Biochemist: The target is a HicA family toxin of a type II toxin-antitoxin system from Oxalobacteraceae.

Its sequence is: MSLTRPIESHTMNKAAEKLYAAMSANPTNWRLLELKTIAKRHRLEWHMDGSHCVFKQDDGQLLSVPSHGVIKVHYVKEFVLFVKGV

The starting minibinder is: EAVRIALRVVLDDDHPWYEAEVGDNLLGIDLDRKTKEAVVQLAGQPKIENVPLVPGVPVTFELVYRDRRVRGTITQVVDGKPVSYDVDLRED

Structure prediction before any mutation:
């Protein structure tokens, strides 16, 4: 009867942690959805501003990332540091 | 316990991606404007690559997320003819 595990919460924590570690180790070939997945797990807010996704920390700091295709490496590196500062 | 994802969106240069929240997960589609191919992914890792989509033509999502798995179809109508792509992504 009971499917006893809280699947979504446990799975998201593990998946997001793996994703962040991989992104930190190698910032190439990442897409916006992967950045958003990490941000959602770290409770960062974001909104779209035209063709850019703007991530926001609690202290009001912002990071703007283009929303097209594979994200350029320097944006990914900035995002990794942005998440770490949370 | 099942989450239904029913969306109709247009992917183009201005909006090359869309996503939907399913609990703590994100399901998304991202179009590469140069190759005209899309990536459909769940929680960033299980993904379907090289999905040929026509930019600017509506894409219809008919998906169900249940038990860490997304299944269903993604459809476009191109020149009056429906073109569908099966989706079966298992978060693991």
């Amino acid at each position: 009867m009971s499917l006893t595990r809280p699947i979504e919460s446990h799975t998201m924590n593990k998946a997001a942690e793996k994703l962040y570690a991989a992104m930190s180790a190698n910032p190439t070939n990442w897409r916006l959805l992967e950045l958003k997945t990490i941000a959602k797990r770290h409770r960062l807010e974001w909104h779209m501003d035209g063709s850019h996704c703007v991530f926001k920390q609690d202290d009001g700091q912002l990071l703007s990332v283009p929303s097209h295709g594979v994200i350029k490496v320097h944006y990914v590196k900035e995002f990794v540091l942005f998440v770490k500062g949370v | 316990e099942a989450v239904r994802i029913a969306l109709r969106v247009v992917l183009d240069d201005d909006h090359p991606w869309y996503e939907a929240e399913v609990g703590d997960n994100l399901l998304g589609i991202d179009l590469d404007r140069k190759t005209k191919e899309a990536v459909v992914q769940l929680a960033g890792q299980p993904k379907i690559e090289n999905v040929p989509l026509v930019p600017g033509v509506p894409v219809t999502f008919e998906l169900v997320y249940r038990d860490r798995r997304v299944r269903g179809t993604i459809t476009q109508v191109v020149d009056g003819k429906p073109v569908s792509y099966d989706v079966d992504l298992r978060e693991d």

Structural biologist: All the structures and binding changes here are computational predictions, not observations.

Biochemist: What does p.Lys47Arg do in a binder loop?

Structural biologist: It gives a predicted gain and becomes the running best. Lysine has no steady partner, whereas arginine forms a salt bridge with target Glu34, hydrogen-bonds to the Asn29 backbone and lies against Arg31 despite their like charges. Its broad guanidinium group probably helps it reach several partners. Binder Asn25 and Glu91 also pick up target Arg41.

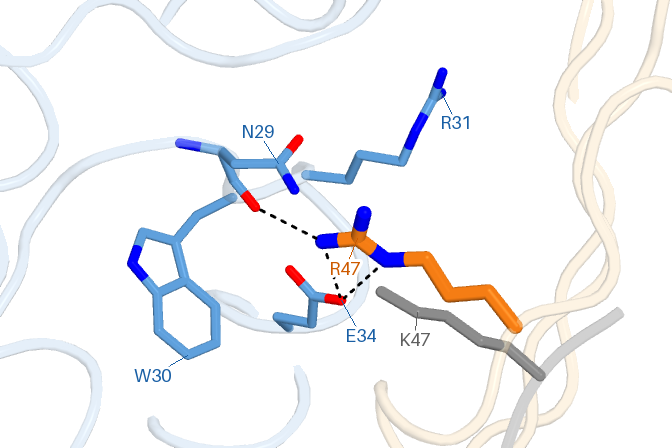
The p.Lys47Arg site, with the old side chain gray, the new one orange, and target Asn29, Trp30, Arg31 and Glu34 blue. Only one of the repeated predictions is pictured each time, with dashes for its possible hydrogen bonds; only those that persist from model to model count as bonds in the text.

Biochemist: And p.Asp24Gln, in another loop?

Structural biologist: Predicted binding is essentially unchanged, so Asp24 stays. Both residues only graze target Lys40 and Arg41, with glutamine also brushing Met12. Binder Glu91 loses its salt bridge at no evident cost.

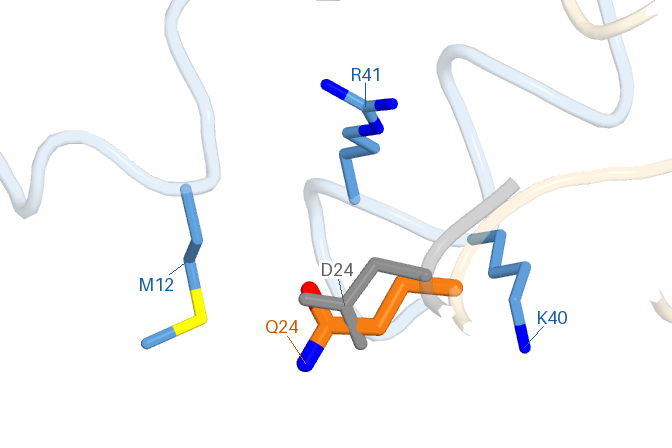
The p.Asp24Gln site with target Met12, Lys40 and Arg41.

Biochemist: What about p.Ala2Pro/p.Glu21Asp?

Structural biologist: The pair is predicted to boost binding greatly, and both are kept. Loop position 2 makes no lasting contact either way, while position 21, on strand 2, retains its salt bridge to target Lys40. Binder Gly23 and Asp24 gain backbone hydrogen bonds to target Lys40 and Arg41 respectively, and Asp24 bonds to target Asn13, though binder Asn25 releases Arg41. The shorter acid may draw this loop closer, but this mutant cannot apportion the credit.

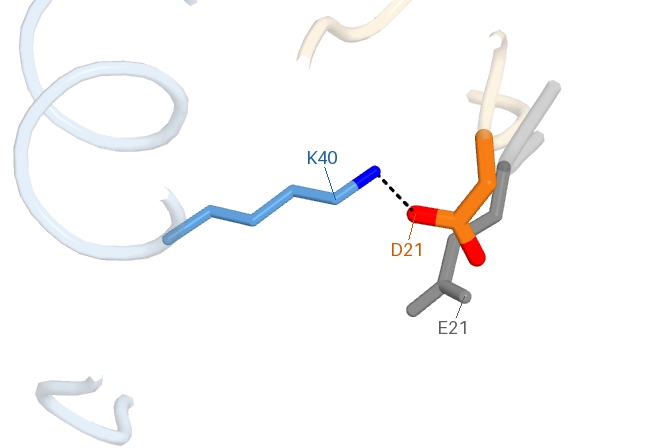
The p.Glu21Asp site with target Lys40.

Biochemist: How does p.Glu19Ile/p.Arg47Tyr fare?

Structural biologist: It brings a large predicted loss. It removes both the salt bridge from Glu19, on strand 2, to target Lys36 and the arginine that engages target Asn29, Arg31 and Glu34. The mutant cannot be placed reliably, so its contacts are unknown.

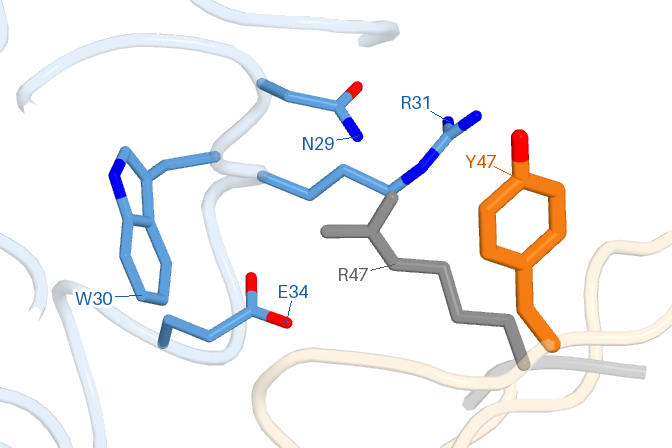
The p.Arg47Tyr site with target Asn29, Trp30, Arg31 and Glu34.

Biochemist: And p.Leu26Lys, on strand 3?

Structural biologist: Predicted binding is far weaker. Leucine nestles against target Leu33, Lys36, Lys40 and Trp46. A positive charge probably suits neither that greasy patch nor its lysines, though no trustworthy arrangement emerges for the mutant.

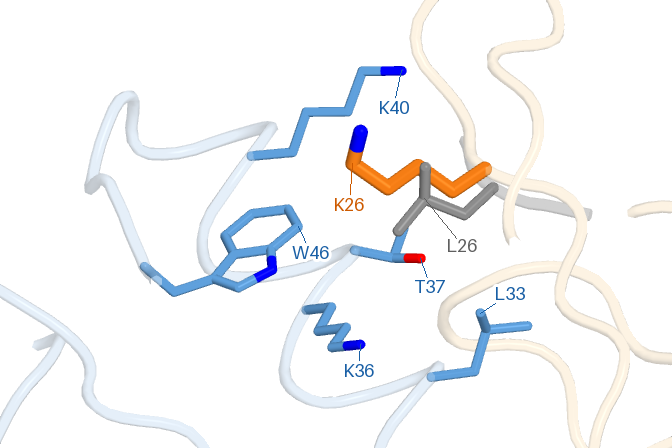
The p.Leu26Lys mutant laid onto the earlier pose, with target Leu33, Lys36, Thr37, Lys40 and Trp46.

Biochemist: What happens with p.Gln41Leu, on strand 4?

Structural biologist: It is expected to hurt badly. Leucine still touches target Leu33 and adds Arg31, but cannot make glutamine's hydrogen bond to Glu34. Binder Asp24 also loses contacts with target Asn13 and Arg41. Extra packing apparently cannot replace these polar links.

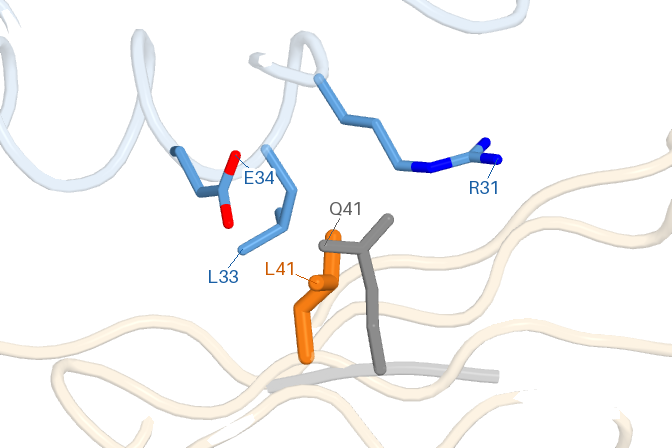
The p.Gln41Leu site with target Arg31, Leu33 and Glu34.

Biochemist: And p.Glu19Pro?

Structural biologist: The predicted loss is large, and the binder's placement becomes uncertain. Proline cannot form the salt bridge to target Lys36 and, lacking a backbone amide hydrogen, may also disturb the strand.

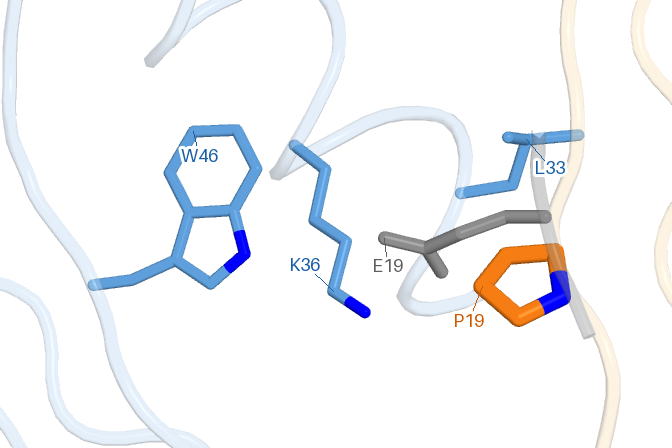
The p.Glu19Pro site with target Leu33, Lys36 and Trp46.

Biochemist: What does p.Leu27Phe do on strand 3?

Structural biologist: It is expected to help, and joins the running best. Both side chains merely skim target Leu33, so the contacts do not explain the gain.

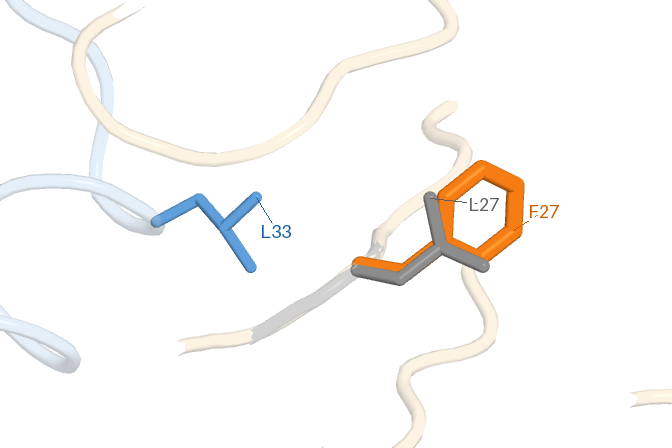
The p.Leu27Phe site with target Leu33.

Biochemist: And next door, p.Leu26Val?

Structural biologist: That is predicted to diminish binding sharply. Valine touches target Leu33 and Thr37 but gives up Lys36, Lys40 and Trp46. The binder shifts, and its residues 23 to 25 lose polar contacts. Being hydrophobic seems insufficient without leucine's reach and shape.

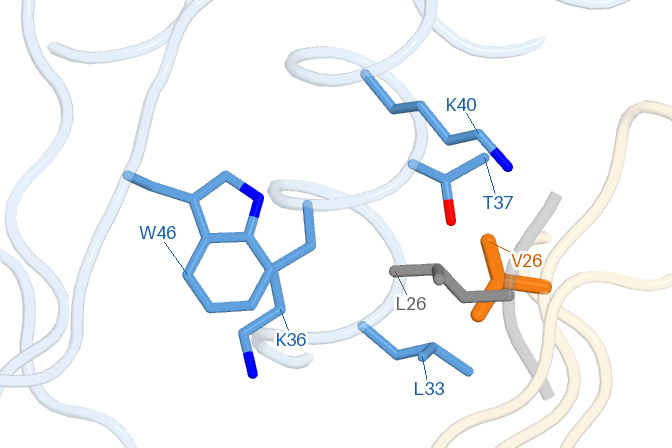
The p.Leu26Val site with target Leu33, Lys36, Thr37, Lys40 and Trp46.

Biochemist: What about the reversion p.Asp21Glu?

Structural biologist: Predicted binding is weaker, so Asp21 stays. Glutamate keeps the salt bridge and packs against target Lys40, but binder Gly23 and Asn25 lose their backbone hydrogen bonds to that lysine. This isolates a benefit of aspartate, probably that it lets the neighboring backbone approach.

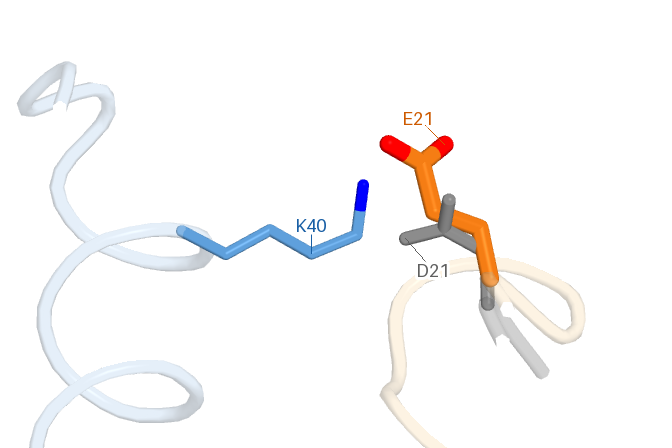
The p.Asp21Glu site with target Lys40.

Biochemist: How about p.Asp30Asn/p.Glu91Tyr?

Structural biologist: Together they are expected to hurt greatly. Asp30, on strand 3, pairs with target Arg31, and loop residue Glu91 with target Arg41; neither replacement holds a steady contact. The binder shifts, and its Asp24 and Asn25 lose bonds too. Removing two negative charges facing a basic surface may be responsible, but their shares are unresolved here.

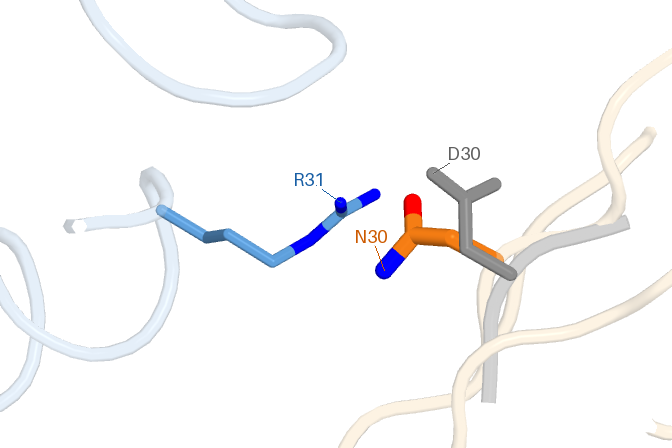
The p.Asp30Asn site with target Arg31, the old binder laid onto the new pose.

Biochemist: And p.Ala43Tyr, in a loop?

Structural biologist: There is a large predicted loss. Alanine fits against target Leu33, Glu34 and Thr37, whereas tyrosine meets Leu19 and Glu34. Binder Asp24 and Glu91 lose their salt bridges to target Arg41, and binder Asn25 switches from target Thr37 to Arg41. The ring is probably too bulky for this spot.

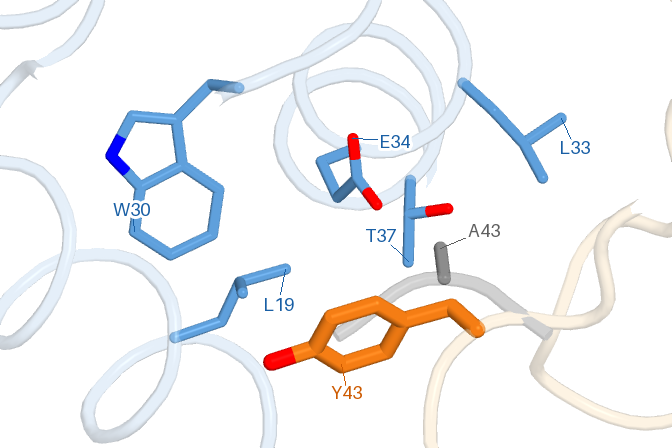
The p.Ala43Tyr site with target Leu19, Trp30, Leu33, Glu34 and Thr37.

Biochemist: What does p.Asp24Glu do?

Structural biologist: Predicted binding is much weaker. Asp24 now holds target Arg41 through packing, a salt bridge and a backbone hydrogen bond, while glutamate hardly reaches Lys40 or Arg41. Binder Ala43 also loses packing. Glutamine is tolerated in the earlier design, where this position is barely engaged, so length seems to matter once the loop sits close.

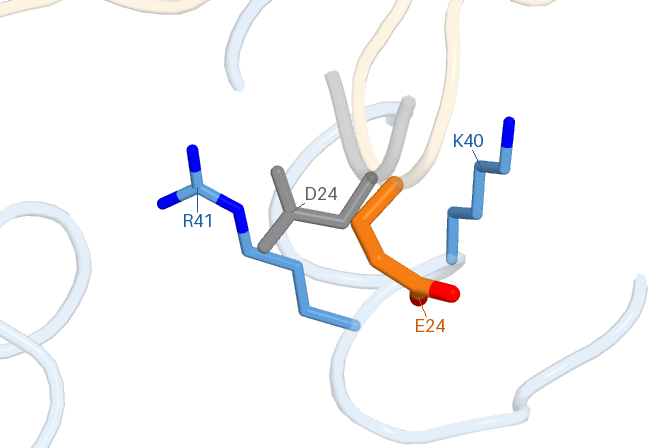
The p.Asp24Glu site with target Lys40 and Arg41.

Biochemist: And p.Asp30Asn alone?

Structural biologist: Predicted binding is about the same, and the running best keeps Asp30. The salt bridge to target Arg31 fades to a glancing contact, and binder Leu26 leaves target Trp46. That bridge looks dispensable, which points to p.Glu91Tyr, alone or in combination, for the double mutant's loss.

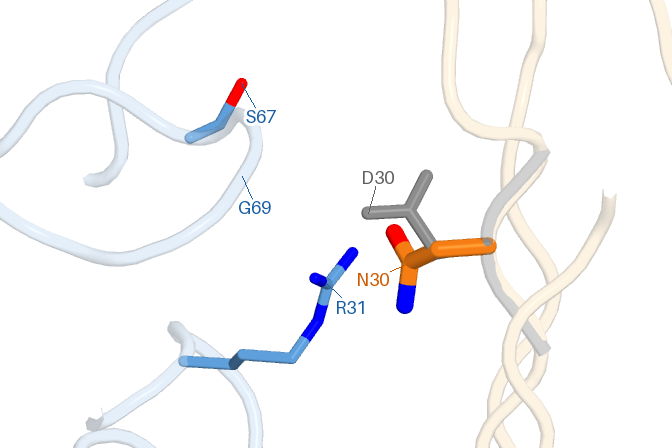
The p.Asp30Asn site with target Arg31, Ser67 and Gly69.

Biochemist: What about p.Asn25Glu, on strand 3?

Structural biologist: It is predicted to diminish binding greatly. Asparagine hydrogen-bonds to target Thr37 and, through its backbone, to Lys40. Glutamate instead touches target Met12 and pairs with Arg41, with the binder docked differently. A new salt bridge apparently cannot make up for the original fit.

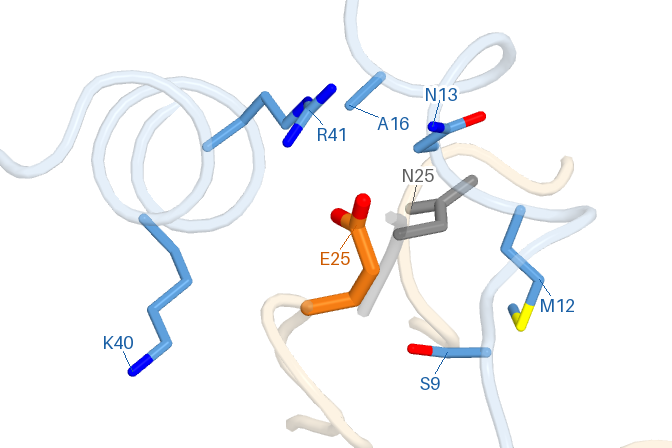
The p.Asn25Glu site with target Ser9, Met12, Asn13, Ala16, Lys40 and Arg41, the old binder laid onto the new pose.

Biochemist: And p.Glu19Ile alone?

Structural biologist: It gives a large predicted loss. Isoleucine rests against target Leu33 and Lys36 without the salt bridge, and binder Asp24, Asn25 and Leu26 each lose a contact. As with proline, the missing charge is a likely cause. This substitution could account for the loss with p.Glu19Ile/p.Arg47Tyr, leaving tyrosine's effect unknown.

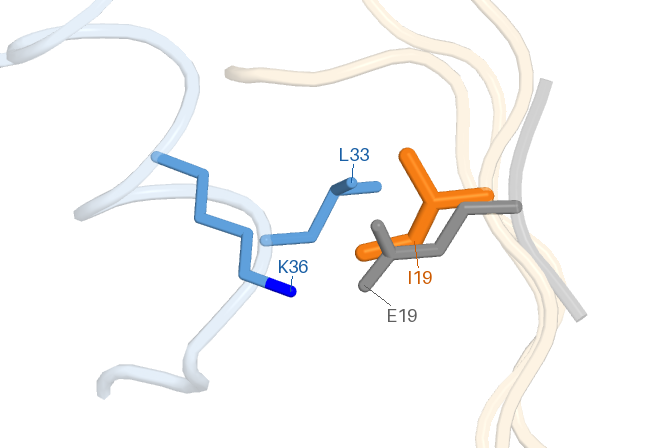
The p.Glu19Ile site with target Leu33 and Lys36.

Biochemist: Which design is best overall?

Structural biologist: The one carrying p.Ala2Pro/p.Glu21Asp/p.Leu27Phe/p.Lys47Arg. Its predicted binding is far stronger than the starting design's, and its interface is confidently modelled.

Its sequence is: EPVRIALRVVLDDDHPWYEADVGDNLFGIDLDRKTKEAVVQLAGQPRIENVPLVPGVPVTFELVYRDRRVRGTITQVVDGKPVSYDVDLRED

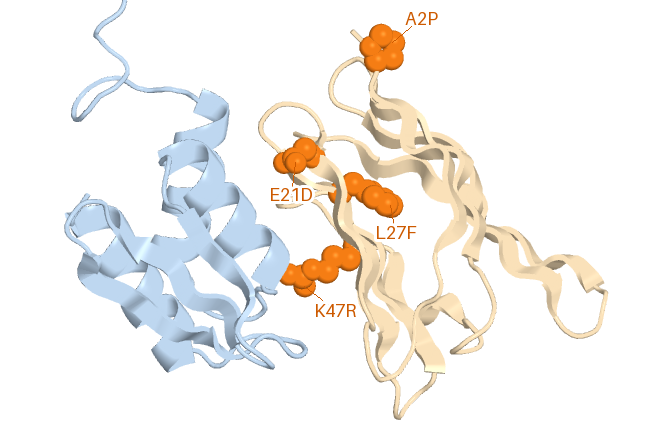
The whole final complex, with the target pale blue, the binder pale orange and side chains differing from the start as orange spheres.

Biochemist: So what does this target want from a binder?

Structural biologist: The predictions favor acids facing its basic helix: binder Glu19 for target Lys36, Asp21 for Lys40, and Asp24, probably with Glu91, for Arg41. At 21 and 24 they prefer short aspartate, alongside backbone hydrogen bonds from binder residues 23 to 25.

They also favor leucine at 26 for the patch around target Leu33, a small residue at 43, and neutral amides at 25 and 41 to bond with target Thr37 and Glu34. Arginine at 47 links target Asn29, Arg31 and Glu34, while phenylalanine at 27 is preferred for unclear reasons. The charge at binder position 30 appears optional.

They argue against removing the acid at 19, charging or shortening 26, enlarging 43, lengthening the acids at 21 and 24, or trading the hydrogen bonds at 25 and 41 for extra charge or grease.